Reshaping a nanobody against a putative quinol monooxygenase

A lysine projects from a helix of the target, a putative bacterial quinol monooxygenase, offering both a positive tip and a greasy stem. The starting nanobody gathered its CDR2 loop around this lysine, while CDR3 paired with a nearby strand. All structures and binding outcomes here were computed, not measured.

Target sequence: MAELEIDPARLESYKAAVKEEMETSVRVEPGVLAIYAVAEKHNPSKLRFFEMYADEAAYTAHIESAHFKKYVTTTQIMITSRRLIDTVPVQLSAKRK

Starting nanobody: QVQLQESGGGLVQAGGSLRLSCAASGRTFGLYLVGWFRKAPGKEREFVAAIFWGDDSTYYADSVKGRFAFSRDNAKNTVYLQMNSLKPEDTAVYYCVAVLFFRYPDGTSEYISYWGQGTQVTVSS

Here is the predicted structure of the unmutated complex.
């Protein structure tokens, strides 16, 4: 899980950049199983990310990828705080159609 | 607690060269990337170049590719930006940034950015 704070003046640019990176990651990396990003309803510059990887090697491949590093360089000026919280799953449930 | 000192800025004519230096001091454990951003009058601060500390991969803004080259001196905790074929549009204050990654005992981690005070580069026509 990641907790990010974004410069409010750059929030729309950040959302566009992260959307492109996440869509690319899910599309081209088999080991990236899910990436969900939400903003706090009453503090939209504060985002939370839930990310799920097949294993540690998949996570390493993701953070070493060219598209992730391009995202990091592009968004460095936009992000004011980035905090990561290591988690283990307790229950993963989603509705299928 | 990292301090960054930029140097090497100055006045140069178009087509000339400068080499910027960024020396890191303090606790540099967990260095993740070092990069350069620039702020021109009337423009937003923009990415110029970065090096990822773990694998030495480098990234450049399209506007500087082929003209600027990044290098590092591990013995001195110093990075360099060689700027060749300078143009008037390269005129800006250049800021060094260092991003560190810290792991904490409670299972959380943080990326922390440290910025230099900037060095002025002026390219006359």
């Amino acid at each position: 899980m990641a907790e990010l704070e974004i410069d409010p003046a750059r929030l729309e640019s950040y959302k566009a950049a992260v959307k492109e990176e996440m869509e690319t990651s899910v599309r081209v990396e088999p080991g990236v199983l899910a990436i969900y990003a939400v903003a706090e309803k009453h503090n939209p510059s504060k985002l939370r990310f839930f990310e799920m990887y097949a294993d540690e090697a998949a996570y390493t491949a993701h953070i070493e990828s060219a598209h992730f590093k391009k995202y990091v360089t592009t968004t460095q000026i936009m992000i004011t705080s980035r905090r990561l919280i290591d988690t283990v799953p307790v229950q993963l449930s989603a509705k299928r159609k | 607690q990292v301090q960054l000192q930029e140097s090497g800025g100055g006045l140069v004519q178009a087509g000339g060269s400068l080499r910027l230096s960024c020396a890191a001091s303090g606790r540099t454990f967990g260095l993740y990337l070092v990069g350069w951003f620039r702020k021109a009058p009337g423009k937003e601060r923009e990415f110029v170049a970065a090096i990822f500390w773990g694998d030495d991969s480098t990234y450049y803004a399209d506007s500087v590719k082929g003209r600027f080259a990044f290098s590092r001196d591990n013995a001195k905790n110093t990075v360099y930006l060689q700027m060749n074929s300078l143009k008037p549009e390269d005129t800006a204050v250049y800021y060094c940034v260092a991003v560190l990654f810290f792991r904490y005992p409670d299972g959380t981690s943080e990326y922390i950015s440290y910025w230099g005070q900037g060095t002025q580069v002026t390219v006359s026509s």

Numbering runs sequentially along each chain, not by an antibody scheme. Every replacement was in the nanobody, and each variant was built from, and compared with, the best design so far.

The first variant, F52P/D55S, replaced Phe52, which lay against the target's Lys69, Val72 and Thr73, and Asp55, which formed a salt bridge with that lysine. Predicted binding was weaker, with no reliable bound arrangement. Losing both ring and charge probably loosened the hold on the helix.

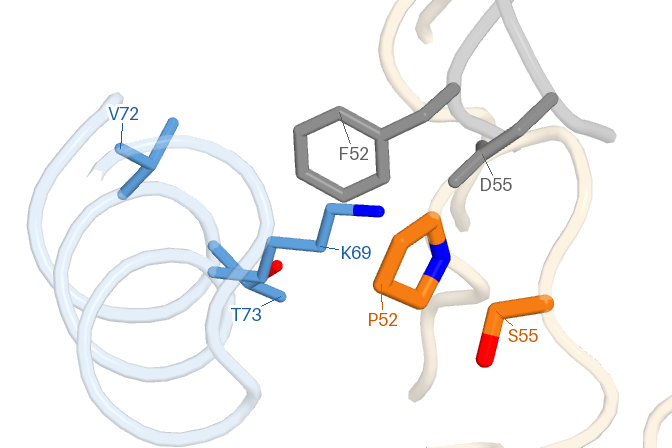
F52P/D55S near target Lys69, Val72 and Thr73, with old side chains gray, new ones orange and target residues blue. The close-ups each come from a single predicted structure, whose polar contacts are dashed; the text goes by what most predictions agree on, which may be fewer bonds.

L33G/F52P/D55S/S109I repeated that pair and also changed Leu33, which grazed target Val72, and Ser109, whose backbone hydrogen-bonded to that of target Leu84. The modelled interaction got weaker and the nanobody's placement was uncertain, so the added replacements did not rescue the pair.

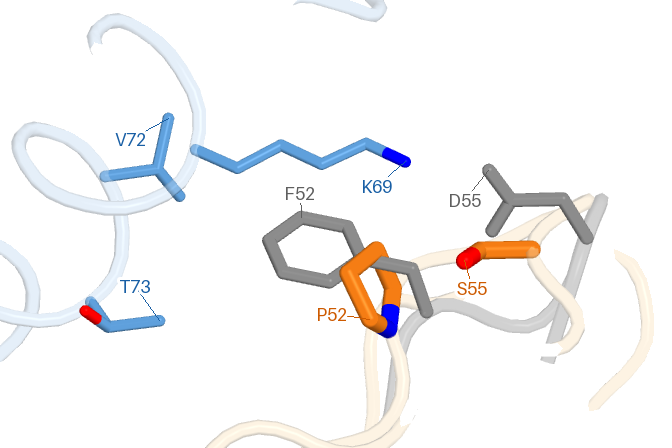
F52P/D55S laid onto the earlier pose, near target Lys69, Val72 and Thr73.

Y32Q/F52P combined the proline with a replacement of Tyr32, which brushed target Phe68 and Val72. Predicted binding weakened, and no clear pose emerged even with Asp55 retained. Suspicion fell on the shared proline, which restricts the backbone, though it was never tested alone.

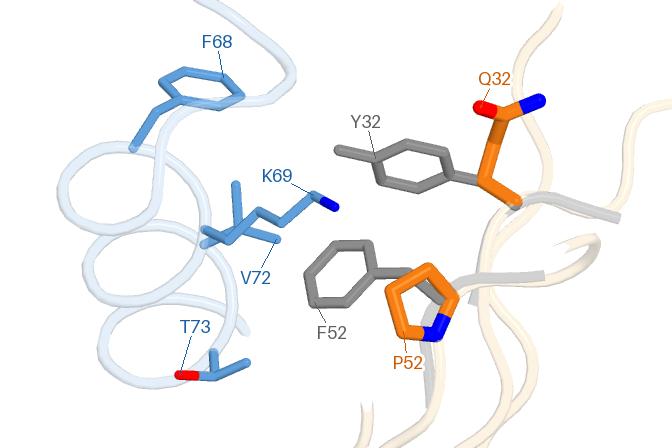
Y32Q/F52P laid onto the earlier pose, near target Phe68, Lys69, Val72 and Thr73.

Next came Y59R/R103Q/T108K/Y111L. The nanobody's Tyr59 had touched target Lys69, Arg103 had paired with target Asp86, and Thr108 and Tyr111 had lined the target strand from Arg82 to Ile85. The modelled interaction was weaker, without a dependable structure. New positive charges near the target's lysine and arginines may have contributed.

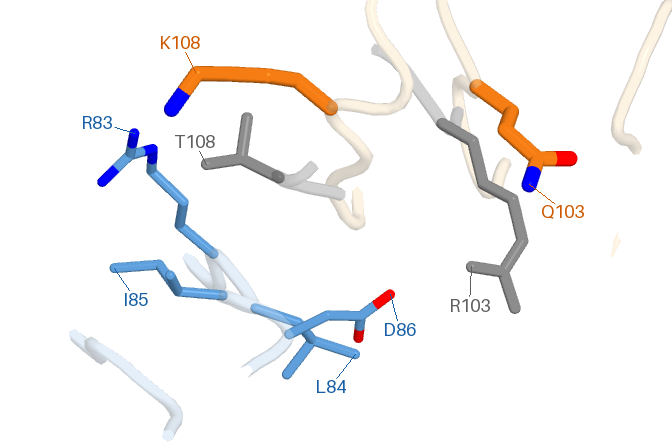
R103Q/T108K laid onto the earlier pose, along target Arg83 to Asp86.

Y32L/G107Y changed the lightly engaged Tyr32 along with Gly107, which shared a backbone hydrogen bond with target Asp86. Binding was predicted to be weaker, and the pose was unresolved. A bulky ring may fit poorly where glycine approached the target so closely.

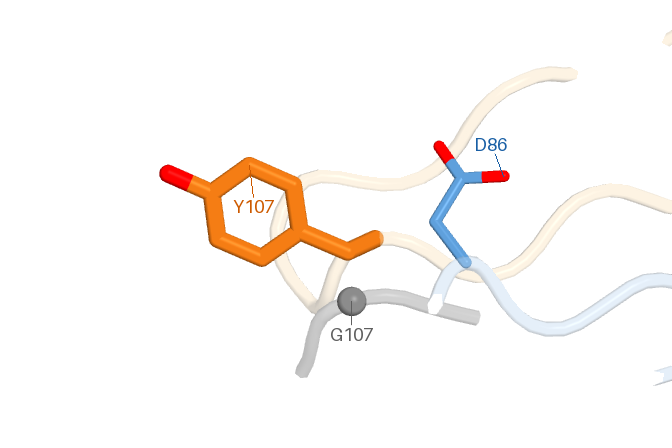
G107Y beside target Asp86.

In Y59P/S109N, the outgoing tyrosine had rested on target Lys69 and the serine had bonded to the backbone of target Leu84. The result was weaker predicted binding, with no trustworthy placement. Proline might have distorted the nanobody strand it entered.

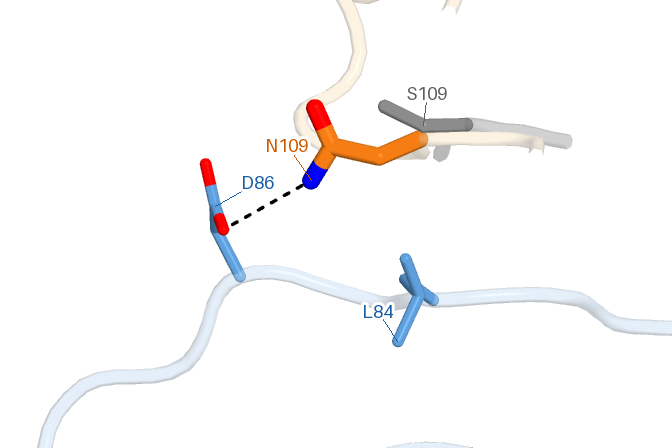
S109N near target Leu84 and Asp86.

L33Y/R103K enlarged the leucine that skimmed target Val72 and exchanged the arginine paired with target Asp86. The modelled interaction got stronger, and both replacements were carried forward. Tyr33 lay against target Thr73 and hydrogen-bonded to target Gln76, while Lys103 formed a salt bridge with target Glu56. Tyr32 also engaged the target's Ile63 backbone and Val72, although Ser113 lost its bond to target Gln76. Tyrosine's reach and hydroxyl plausibly suited this partly polar helix, but either replacement could have driven the gain.

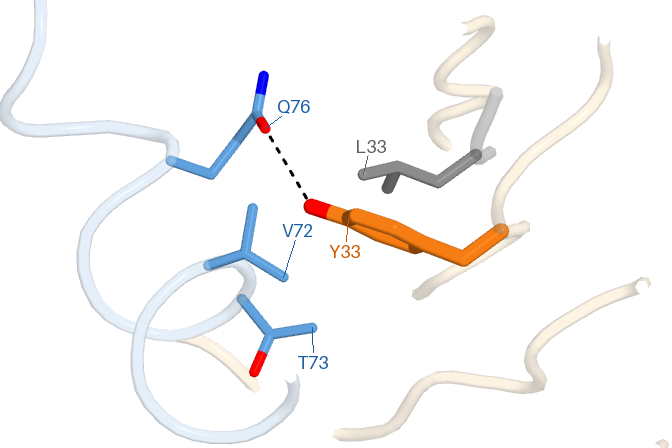
L33Y near target Val72, Thr73 and Gln76.

F52Y/F101Y added hydroxyls to Phe52, seated on the target helix, and Phe101, which only just reached the target's Tyr59 and Leu84. Predicted binding became weaker. With no convincing pose the cause was unclear, though a hydroxyl at position 52 might have been awkward to bury.

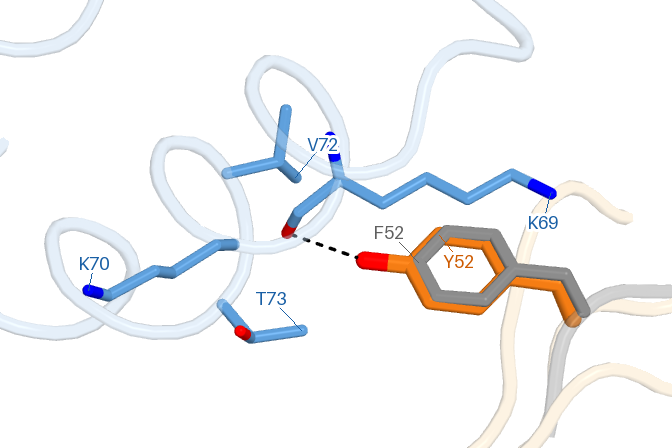
F52Y near target Lys69, Lys70, Val72 and Thr73.

Y59W/G107I altered the nanobody's Tyr59, by now against target Lys70, and Gly107, still backbone-bonded to target Asp86. The modelled interaction got far weaker, and the nanobody could not be placed reliably. Both replacements added bulk, so crowding was a possible cause.

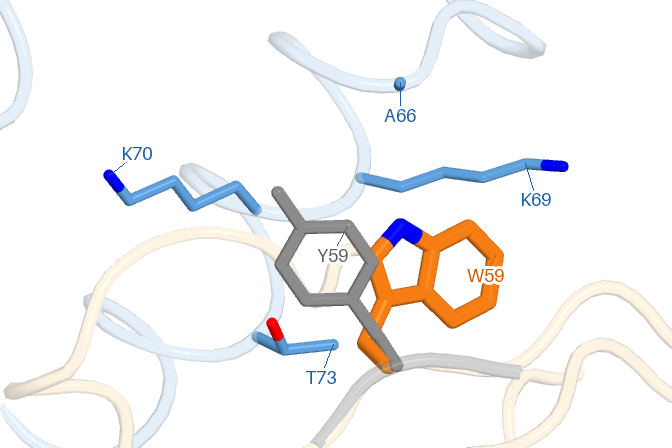
Y59W laid onto the earlier pose, near target Ala66, Lys69, Lys70 and Thr73.

Y59Q/S109R replaced the same tyrosine and Ser109, which lay against target Leu84 and bonded to its backbone. Predicted binding was stronger, making this the best design so far. Gln59 hydrogen-bonded to target Thr73, and Arg109 formed salt bridges with target Glu56 and Asp86 while leaning on the target's Tyr59. Phe101 settled against target Ile63 and Leu84. Together, these gains apparently outweighed the loss of backbone bonds from nanobody positions 107 and 109.

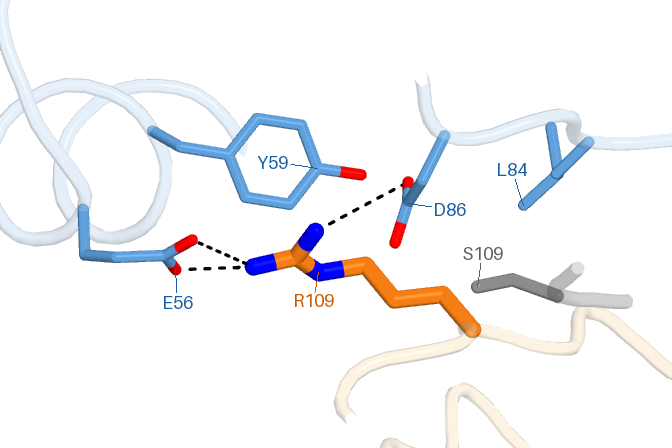
S109R among target Glu56, Tyr59, Leu84 and Asp86.

F101Y/F102R/K103R/Y111I reworked CDR3. Phe101 had touched the target's Tyr59, Ile63 and Leu84, Phe102 had no lasting partner, Lys103 had paired with target Glu56, and Tyr111 had rested on target Arg82. The modelled interaction grew stronger, and all four were kept. Tyr101 met target Ile63 and Phe68, Arg103 held the salt bridge and added the target's Tyr59, and Ile111 covered target Arg82 and Leu84. Arg102 made no steady contact. Closer packing was a likely reason, though no single replacement could be credited.

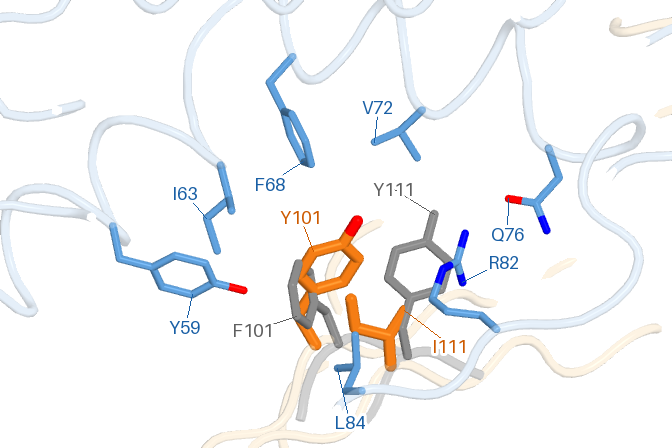
F101Y/Y111I with target residues including Ile63, Phe68, Arg82 and Leu84.

F52L/R103L put leucines in place of the ring on target Lys69 and Thr73 and the arginine on target Glu56 and Tyr59. Far weaker predicted binding followed, with no well-defined pose. Leucine presumably could not substitute for a broad aromatic face, a positive charge, or both.

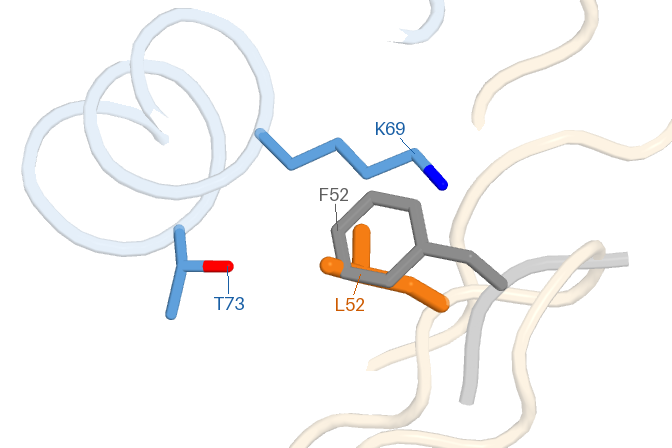
F52L near target Lys69 and Thr73.

Y32W/F52W/S57D/R103Y revisited those positions and also changed Tyr32, which contacted target Ile63, Phe68 and Val72, and Ser57, which hydrogen-bonded to target Lys69. Predicted binding stayed about the same, and the variant was not adopted. Both tryptophans lay against the helix and Asp57 formed a salt bridge with target Lys69, but Tyr103 found no steady partner and Tyr101 left target Ile63 and Phe68. Gains and losses seemed to cancel.

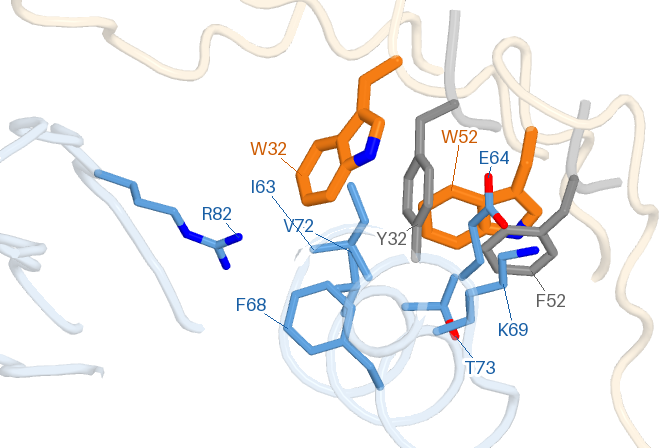
Y32W/F52W with target residues including Ile63, Phe68, Lys69 and Val72.

G107E/I111E introduced acids at Gly107, which now grazed target Asp86, and Ile111, which covered target Arg82 and Leu84. The modelled interaction weakened. Glu111 gained a salt bridge and a backbone bond with target Arg82, but Glu107 sat near the like-charged target Asp86, and Gln59 lost some helix contact. Repulsion and lost packing probably outweighed the new bonds.

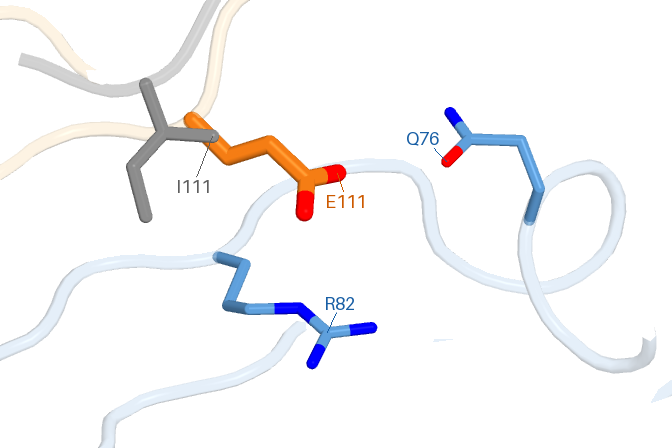
I111E near target Gln76 and Arg82, with the old binder laid onto the new pose.

In D55E/T108V, Asp55 had paired with target Lys69 while lying near the acidic target Glu64, and Thr108 had touched target Asp86. Predicted binding was far weaker. Glu55 kept the salt bridge, Val108 only skimmed target Arg83 and Leu84, and Tyr101 slipped off target Phe68. These modest shifts did not explain so large a drop.

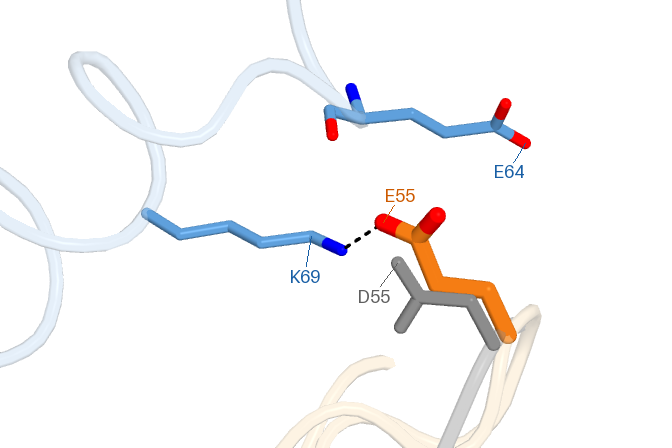
D55E near target Glu64 and Lys69.

Y32L/Q59Y replaced Tyr32, bonded to the target's Ile63 backbone and nestled against its Phe68 and Val72, and Gln59, bonded to the target's Thr73 and Lys69 backbone. The modelled interaction became much weaker. Leu32 made no lasting contact and the nanobody's Tyr59 merely brushed target Lys69. Tyr101 also lost its packing and Arg103 its salt bridge, suggesting that the missing hydrogen bonds had helped position the wider interface.

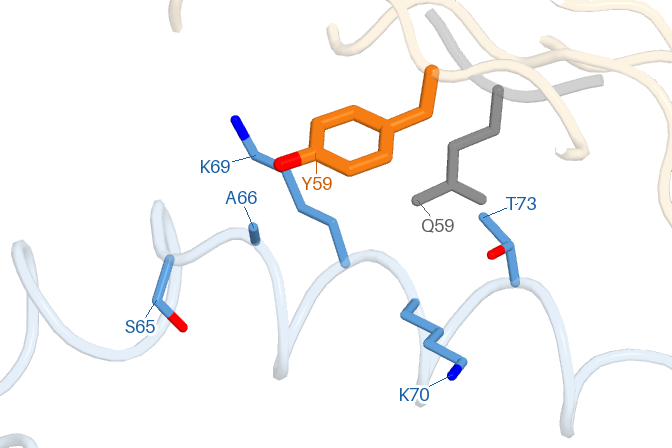
Q59Y with target residues including Lys69, Lys70 and Thr73.

F52P/R109I exchanged the ring on target Lys69 and Thr73 and the arginine that engaged target Glu56, Tyr59 and Asp86. Binding was predicted to be far weaker, and no credible pose remained. The variant probably disturbed the helix contacts and the acidic patch at once.

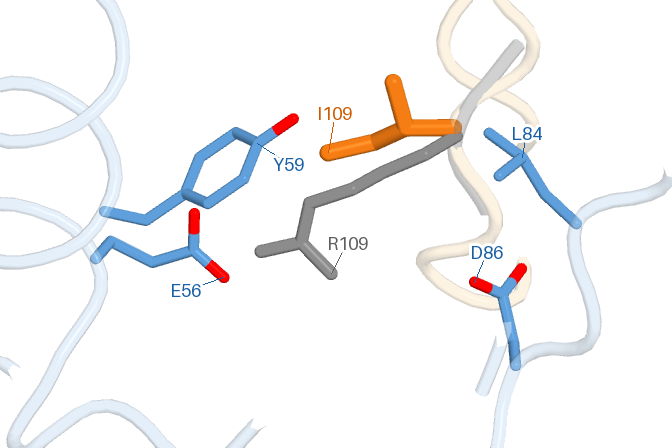
R109I laid onto the earlier pose, among target Glu56, Tyr59, Leu84 and Asp86.

Q59S/V99E/R103P/I111E changed the helix-bonded Gln59, Val99 at the edge of target Gln76, Arg103 on target Glu56 and Tyr59, and Ile111 on the target strand. The modelled interaction got far weaker. Glu99 hydrogen-bonded to target Gln76 and Glu111 paired with target Arg82, but Ser59 and Pro103 had no steady partners, and Tyr33 lost its own bond to that glutamine. The new polar contacts apparently could not repay those losses.

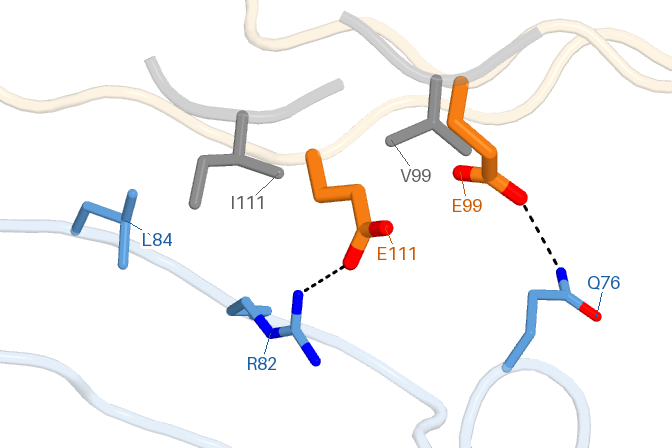
V99E/I111E near target Gln76, Arg82 and Leu84.

The best design overall came from the eleventh variant and carried L33Y/Y59Q/F101Y/F102R/S109R/Y111I, with position 103 back at arginine. Its predicted binding was far stronger than the starting nanobody's, although the modelled interface was only moderately certain.

Final nanobody: QVQLQESGGGLVQAGGSLRLSCAASGRTFGLYYVGWFRKAPGKEREFVAAIFWGDDSTQYADSVKGRFAFSRDNAKNTVYLQMNSLKPEDTAVYYCVAVLYRRYPDGTREIISYWGQGTQVTVSS

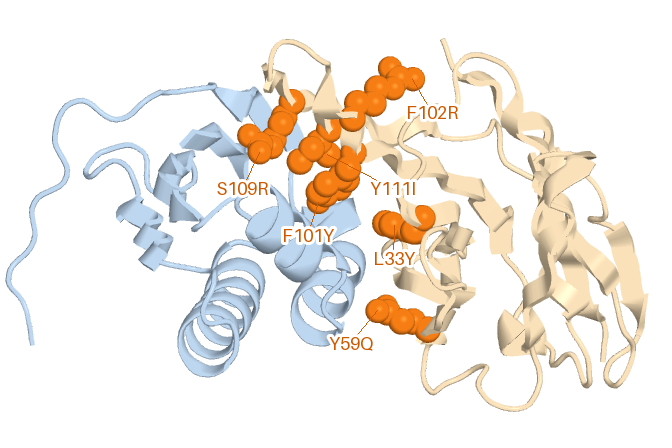
The final complex, with the target pale blue, the nanobody pale orange and side chains that differ from the start as orange spheres.

Along the target's helical face, from Ile63 to Ile77, the predictions favored aromatic rings mixed with hydrogen bonds. In the nanobody that meant tyrosines at 32, 33 and 101, glutamine at 59 and phenylalanine at 52, where tryptophan was tolerated in one combination, supported by framework Phe37, Phe47 and Trp115. Asp55 and Ser57 answered target Lys69. Arginines at nanobody positions 103 and 109 suited the acidic region around target Glu56 and Asp86, and hydrophobic Ile111 suited target Arg82 and Leu84.

The predictions disfavored nanobodies with proline, leucine or tyrosine at 52, leucine or glutamine at 32, larger residues in place of Gly107, or glutamate at 111, and even the conservative D55E/T108V pair. Because replacements always came in groups, these are patterns rather than isolated effects. A new salt bridge tended to accompany stronger predicted binding only when the surrounding packing and helix hydrogen bonds largely survived.